The starting design is an antibody Fv, a heavy and a light variable domain, set against a DUF2007 domain-containing protein from a Flavobacteriales bacterium.

Target sequence: MNQNKWITLVKTSKPYQLNLIKGKLLENEIHAVIINKIDSSYLNFGEAELKVLESDFERAQEILNDVEK

Starting design: VH: QVQLVQSGAEVKETGESLNISCKVSGNSPRYSWISWVRQMPGNGLEWMGRIGSLDFYTNYRPSFQGHVTISADKSTSTAYLQWRSLKASDTAMYYCARSPYDPEEVVIPTFTFQIWGQGTMVTVSS VL: EIVMTQSPLTLPVTPGAPASISCRSSQSLLFLGIVDRLDWYLQKPGQSPQLLIYLASNRASGVPDRFSGSGSGTDFTLKISRVEAEDVGVYYCMQTLRYNDFGQGTRLEIK

Folding the sequences together gives this model.
Amino acid sequence: MNQNKWITLVKTSKPYQLNLIKGKLLENEIHAVIINKIDSSYLNFGEAELKVLESDFERAQEILNDVEK
Amino acid sequence: QVQLVQSGAEVKETGESLNISCKVSGNSPRYSWISWVRQMPGNGLEWMGRIGSLDFYTNYRPSFQGHVTISADKSTSTAYLQWRSLKASDTAMYYCARSPYDPEEVVIPTFTFQIWGQGTMVTVSS
Amino acid sequence: EIVMTQSPLTLPVTPGAPASISCRSSQSLLFLGIVDRLDWYLQKPGQSPQLLIYLASNRASGVPDRFSGSGSGTDFTLKISRVEAEDVGVYYCMQTLRYNDFGQGTRLEIK
Repeated sequence: MNQNKWITLVKTSKPYQLNLIKGKLLENEIHAVIINKIDSSYLNFGEAELKVLESDFERAQEILNDVEK
Repeated sequence: QVQLVQSGAEVKETGESLNISCKVSGNSPRYSWISWVRQMPGNGLEWMGRIGSLDFYTNYRPSFQGHVTISADKSTSTAYLQWRSLKASDTAMYYCARSPYDPEEVVIPTFTFQIWGQGTMVTVSS
Repeated sequence: EIVMTQSPLTLPVTPGAPASISCRSSQSLLFLGIVDRLDWYLQKPGQSPQLLIYLASNRASGVPDRFSGSGSGTDFTLKISRVEAEDVGVYYCMQTLRYNDFGQGTRLEIK
């Protein structure tokens, strides 16, 4: 069964960092999606997730090691 | 539950090839990395490289690139550290270590060594 | 390449006394303002290393609460509130930000 599914690489309550990661992955030809589940109505409850395709996961995890501010 | 079981001690001569193994025993998660760590006699720990359990993506410390090969066999859940031609300076204890990743639990994936093998002593006589 | 420097390299301790081990990195280990990517390991005599602390301050499963990690950025500390005989061994810090560089180790000894 082809299971090239989206899996979570990073989960955080502070999602502004995820765009830096997404940009770095794209520089390496890896597409990522950000799913923001943070309820911004009050208390900022929840988390945002950055997901990559499973076929990219191991490469993406190594590229995450090279992300700098 | 999950354990890393390494192959037995090796006594070899310079120039010989060698393949040592690290078998993952128990119910292994789909996402993990196996690293190899060297400890030369009387010295500290030195990471050599790692291999992913899914696509066998490898990453090496540059000083080990080209000297050793890290590989895996999915059907036996076994990772390997291989030398084509041993040197006397390869005499050391070699550990494998496992870095699991659970997308339901992990905030940010790291290469933390949660579980270690028992070690494989390699002695290379010149 | 991140250089990890531990001090002291040898730490003789009276049983029951506190102990403190320092680890300094050549660059910040704080990943994107989110987590410090630093671990602590103990290698007891004749054994494989074992994880004590991950992400600077989180105790691994089964590690006694007398062990604690603190610090951020480039300076990290492992503390043992009351040293016991079973704590003898070599303590290593390890960064996971780029490759996996270990400190040179701190040998804890009972005097």

Every structure and binding outcome here comes from a computer model, with nothing measured in the laboratory. Positions run sequentially along each chain, without a standard antibody numbering scheme. Binder residues are labelled heavy or light; all others belong to the target.

The heavy chain sits mainly against an acidic helical stretch, meeting target E54, E58, Q61 and E62, while its long CDR-H3 loop also reaches the strand from target T8 to K11. The light chain covers a neighboring patch that includes target Q17, I21, L64 and V67. Each candidate makes one or more swaps in the parent sequence, meaning the best design so far, and is compared with it.

Q: What happens with Y to F at position 31 of the heavy chain, in CDR-H1?

A: The candidate is predicted to bind worse. Heavy Y31 rests against target I7, E54 and F57 and hydrogen-bonds to E54. Phenylalanine keeps the ring but lacks the hydroxyl, which suggests that this polar link matters. The model cannot place the candidate reliably, so its contacts are uncertain, and the swap is dropped.

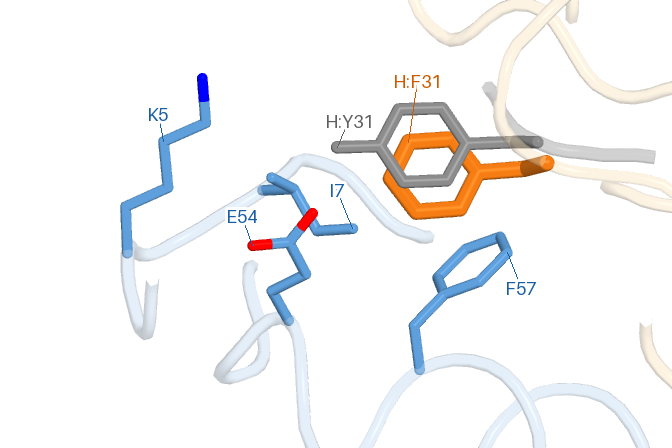
Heavy Y to F at position 31 near target K5, I7, E54 and F57, with the old side chain gray, the new one orange and target residues blue. Only one of the repeated predictions is pictured each time, with dashes for its possible hydrogen bonds; the text counts only contacts that most of the models share.

Q: What about V to R at position 107 of the heavy chain, in CDR-H3?

A: This candidate is predicted to bind more tightly. Heavy V107 makes a backbone-to-backbone hydrogen bond with target K11. Arginine keeps it and adds a salt bridge to target E47, which probably outweighs a new approach between the like charges of heavy R30 and target K5. The swap enters the parent sequence.

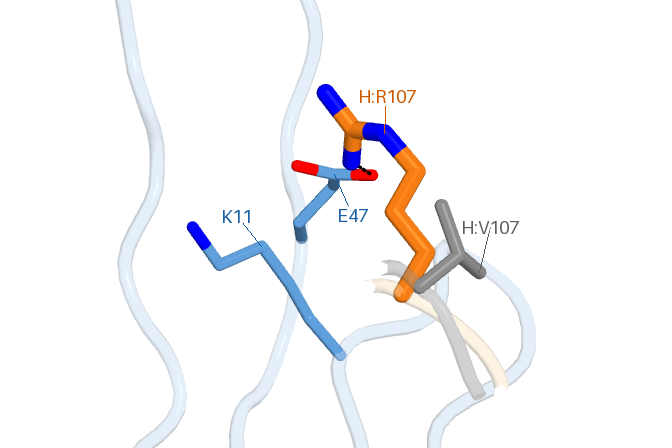
Heavy V to R at position 107, with target K11 and E47.

Q: In the same heavy loop, how does P to V at position 103 fare?

A: It is predicted to bind far worse and is discarded. Heavy P103 lies against target T8, whereas the valine version has no dependable placement. Proline restricts the backbone, so it may help hold this long loop in shape.

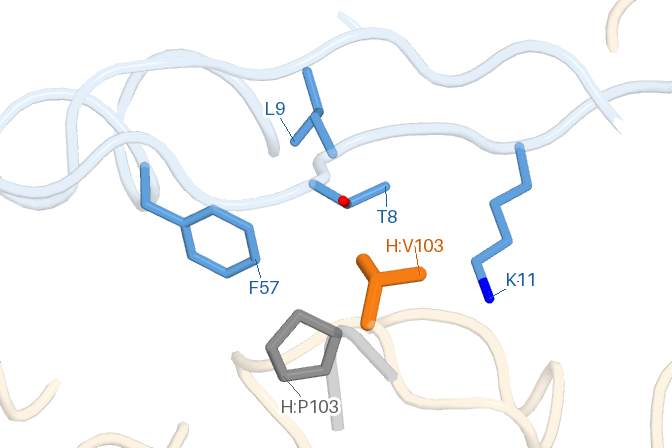
Heavy P to V at position 103, with target T8, L9, K11 and F57.

Q: What follows from G to Y at position 52 and L to K at position 54 in heavy CDR-H2, plus L to Y at position 97 in light CDR-L3?

A: The combination is predicted to bind much more weakly and is not kept. In the parent sequence, heavy G52 grazes target E58, heavy L54 leans on target E54 while its backbone bonds to E58, and light L97 brushes target N65. Tyrosine may not fit in glycine's space, but without a trustworthy pose no single swap can be blamed.

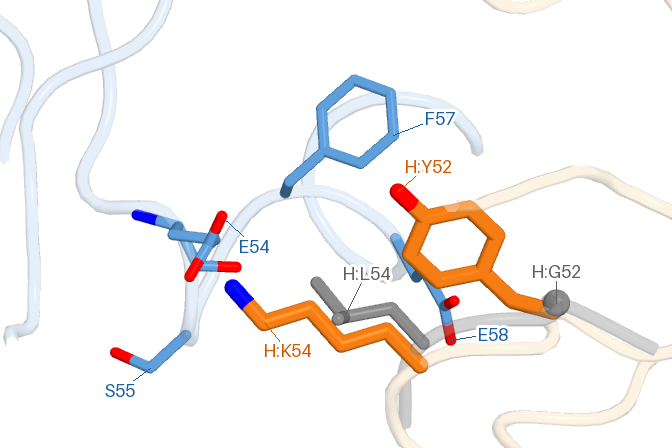
Heavy L to K at position 54 and G to Y at position 52, laid onto the earlier design's pose, with target E54, S55, F57 and E58.

Q: How about P to L at position 109 in heavy CDR-H3, with L to R at position 32 in light CDR-L1?

A: This pair is predicted to bind far worse, so the parent sequence stays. Heavy P109 contacts target L64. Light L32 nestles against target Q17, I21 and E68, with backbone hydrogen bonds to Q17 and E68. Losing proline's rigidity or putting a charge beside I21 could each be costly, though the candidate's pose is too uncertain to tell.

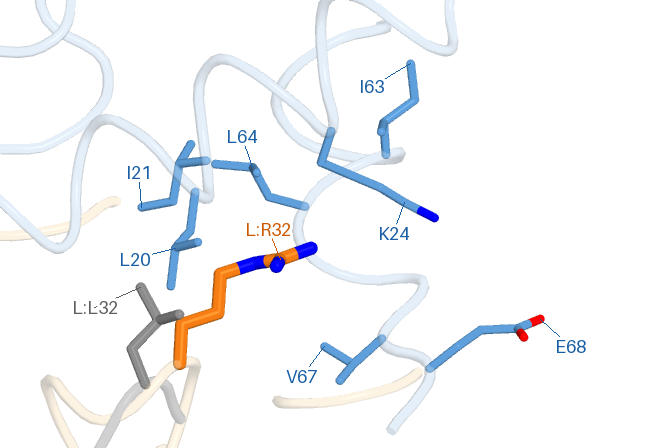
Light L to R at position 32, with target L20, I21, K24, I63, L64, V67 and E68.

Q: What comes of Y to L at heavy position 31, L to N at light position 32 and R to Q at light position 98?

A: The candidate is predicted to bind much more weakly and is set aside. Heavy position 31 loses the ring and hydroxyl that meet target E54, light position 32 turns polar beside target I21, and light position 98, in CDR-L3, loses the charge that pairs with target D66. Any of these might contribute, and no reliable pose emerges.

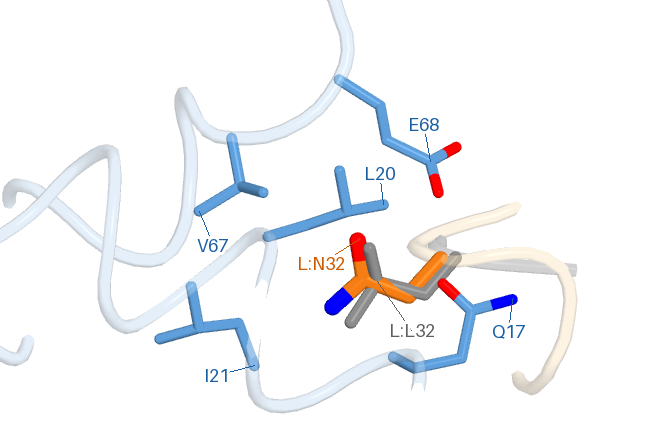
Light L to N at position 32, laid onto the earlier design's pose, with target Q17, L20, I21, V67 and E68.

Q: And R to A at heavy position 107, with F to Y at position 31 in light CDR-L1?

A: These are predicted to bind far worse, and neither is retained. Alanine cannot replace heavy R107's salt bridge to target E47, and tyrosine adds a polar group where light F31 touches the nonpolar target L64. Both are plausible costs, but the model is unsure where this candidate sits.

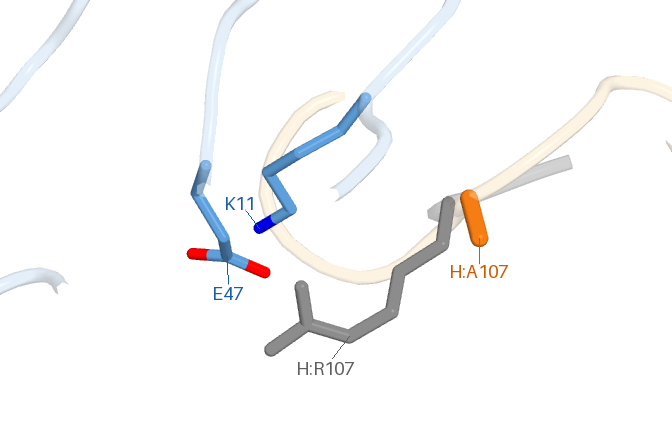
Heavy R to A at position 107, with target K11 and E47.

Q: What does L to R at light position 97 do?

A: The candidate is predicted to bind better. Where leucine only brushes target N65, arginine hydrogen-bonds to the backbone of target N65 and V67. Its long, positive side chain seems suited to the carbonyl oxygens at the helix end. Although light L32 loses contact with target E68, the swap is carried forward.

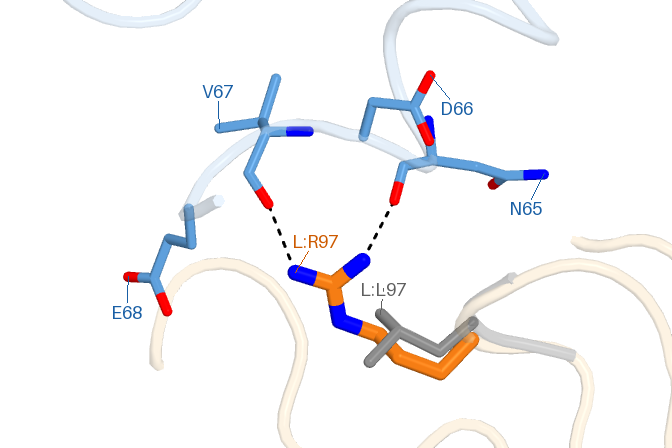
Light L to R at position 97, with target N65, D66, V67 and E68.

Q: What is the effect of D to R at position 55 and Q to D at position 114, both in the heavy chain?

A: Together they are predicted to bind more tightly, and both join the parent sequence. Heavy D55, in CDR-H2, holds a negative charge close to target E58. Arginine removes that repulsion, keeps the backbone bond to E58 and lies along target S55 and E58. Heavy position 114, in CDR-H3, has no lasting contact either way, so charge relief is the likelier explanation, though it is not tested alone. Meanwhile, light R97 trades its bonds to the target backbone for a salt bridge with E68.

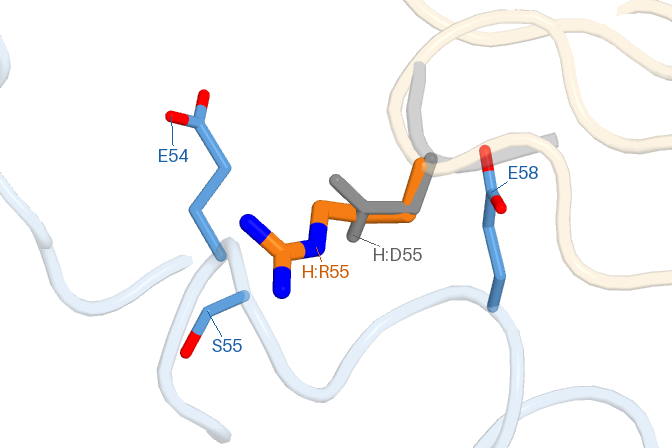
Heavy D to R at position 55, with target E54, S55 and E58.

Q: Within heavy CDR-H3, what about E to P at position 104, R to K at position 107 and F to I at position 111?

A: This trio is predicted to bind far worse and is rejected. Heavy P104 gains a backbone bond to target K11, which glutamate only skims, and heavy K107 preserves arginine's links to target K11 and E47. However, heavy F111 spreads across target Q61, E62 and N65, while isoleucine hardly reaches N65. The lost aromatic surface is the main suspect, although the swaps are not separated.

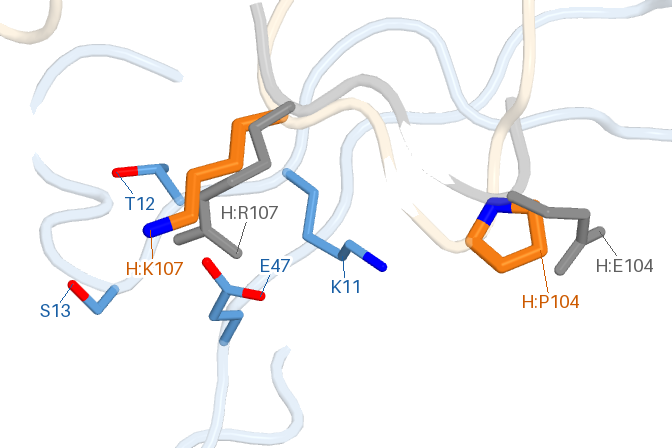
Heavy R to K at position 107 and E to P at position 104, with target K11, T12, S13 and E47.

Q: How does R to Y at position 37 in light CDR-L1 turn out?

A: It is predicted to bind about as well, leaving the parent sequence in place. Light R37 hydrogen-bonds to the backbone of target N65 and V67, while tyrosine makes no persistent contact. New packing elsewhere, including heavy I108 against target V10 and light F31 against target I21, may compensate.

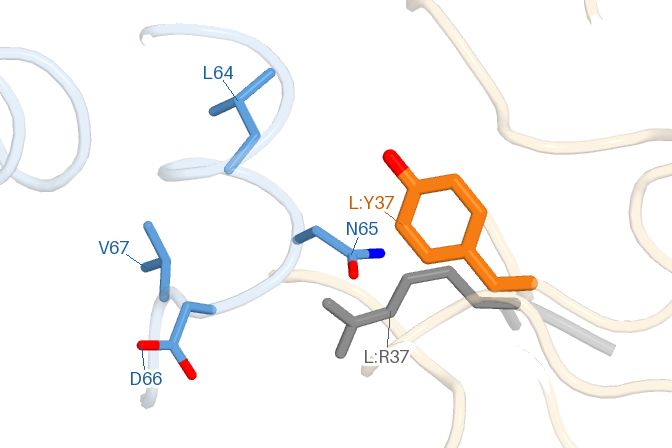
Light R to Y at position 37, with target L64, N65, D66 and V67.

Q: What results from E to K at heavy position 105, F to L at light position 31 and Y to G at light position 99?

A: The candidate is predicted to bind better and becomes the parent sequence. Light F31 touches target L64, whereas leucine meets target V67, another nonpolar partner. Heavy R107 also settles against target K11. Heavy position 105 and light position 99, both in CDR3 loops, stay out of regular contact before and after, so the contacts do not reveal which swap helps.

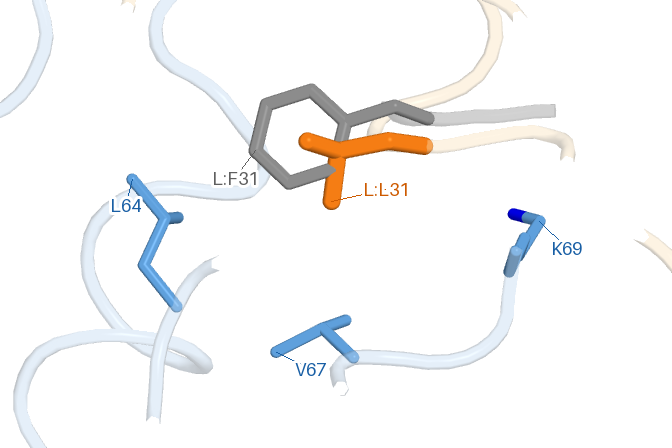
Light F to L at position 31, with target L64, V67 and K69.

Q: In heavy CDR-H2, what about Y to K at position 57 and N to K at position 59?

A: Predicted binding is essentially unchanged, and the swaps are left out. Heavy K57 keeps tyrosine's contacts with target E58, R59 and E62. Heavy K59 still touches E62 but loses asparagine's hydrogen bond to it. Neither lysine forms a salt bridge, which may be why the extra charge brings no gain.

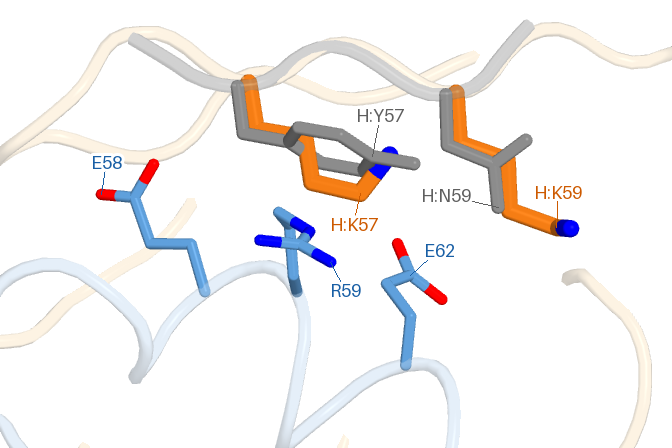
Heavy Y to K at position 57 and N to K at position 59, with target E58, R59 and E62.

Q: What happens with Y to K at heavy position 31, R to Y at heavy position 50 and G to P at light position 33?

A: They are predicted to bind much more weakly and are dropped. The swaps remove heavy Y31's ring from target I7 and F57, take away the CDR-H2 charge that pairs heavy R50 with target E62, and stiffen CDR-L1 where light G33 grazes target Q17 and K69. With no credible pose, the cause remains open.

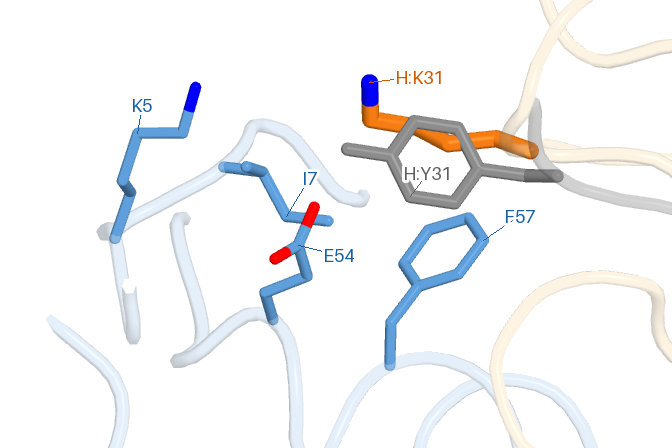
Heavy Y to K at position 31, with target K5, I7, E54 and F57.

Q: What does S to P at position 32 in heavy CDR-H1 bring?

A: It is predicted to bind worse and is not adopted. Neither residue holds a contact with the target, yet heavy R30 loses its salt bridge to target E54, and heavy R55 and R107 lose some packing. Proline may reshape the loop, at a cost that new contacts by light L32 do not offset.

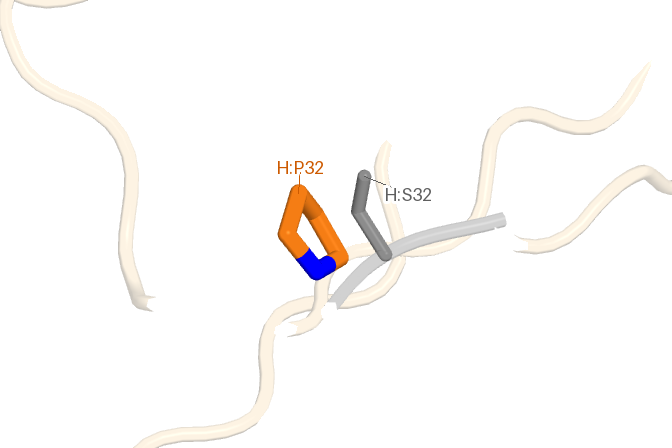
Heavy S to P at position 32, with no target residue close enough to be drawn.

The best design overall carries heavy R55, K105, R107 and D114 with light L31, R97 and G99. It is predicted to bind far better than the start, with a confidently modelled interface.

Final design: VH: QVQLVQSGAEVKETGESLNISCKVSGNSPRYSWISWVRQMPGNGLEWMGRIGSLRFYTNYRPSFQGHVTISADKSTSTAYLQWRSLKASDTAMYYCARSPYDPEKVRIPTFTFDIWGQGTMVTVSS VL: EIVMTQSPLTLPVTPGAPASISCRSSQSLLLLGIVDRLDWYLQKPGQSPQLLIYLASNRASGVPDRFSGSGSGTDFTLKISRVEAEDVGVYYCMQTRRGNDFGQGTRLEIK

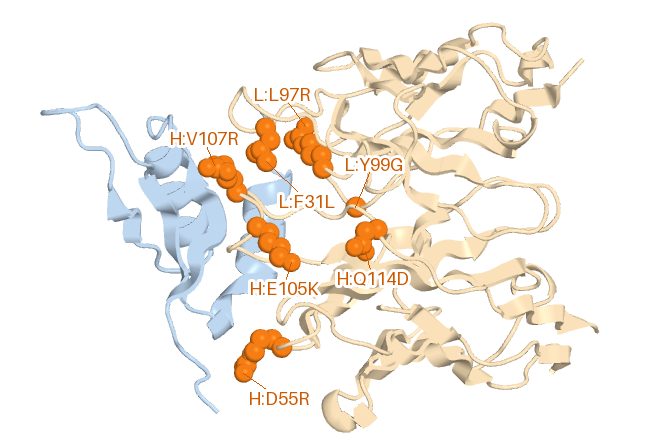
The whole final complex, with the target pale blue, the binder pale orange and side chains that differ from the start as orange spheres.

For this target, the predictions favor positive side chains that reach specific acidic partners: heavy R107 for target E47, heavy R30 for E54, heavy R50 for E62, and light R97 and R98 around D66 and E68. Heavy position 55 appears better suited to arginine than to an acid beside target E58, whose hydrogen bonds with the CDR-H2 backbone persist.

They also favor tyrosine at heavy position 31, broad aromatic surfaces at heavy W33 and F111 over target Q61 and E62, and nonpolar residues at light positions 31 and 32 by target V67 and I21. Proline is favored at heavy position 103, and heavy P109 remains against target L9, F57 and L64. The modelled results argue against removing heavy Y31's hydroxyl or placing proline at heavy position 32 and, less certainly because swaps are combined, against shrinking heavy F111 or making light L32 polar. Extra positive charge that finds no partner, as at heavy positions 57 and 59, brings no predicted benefit.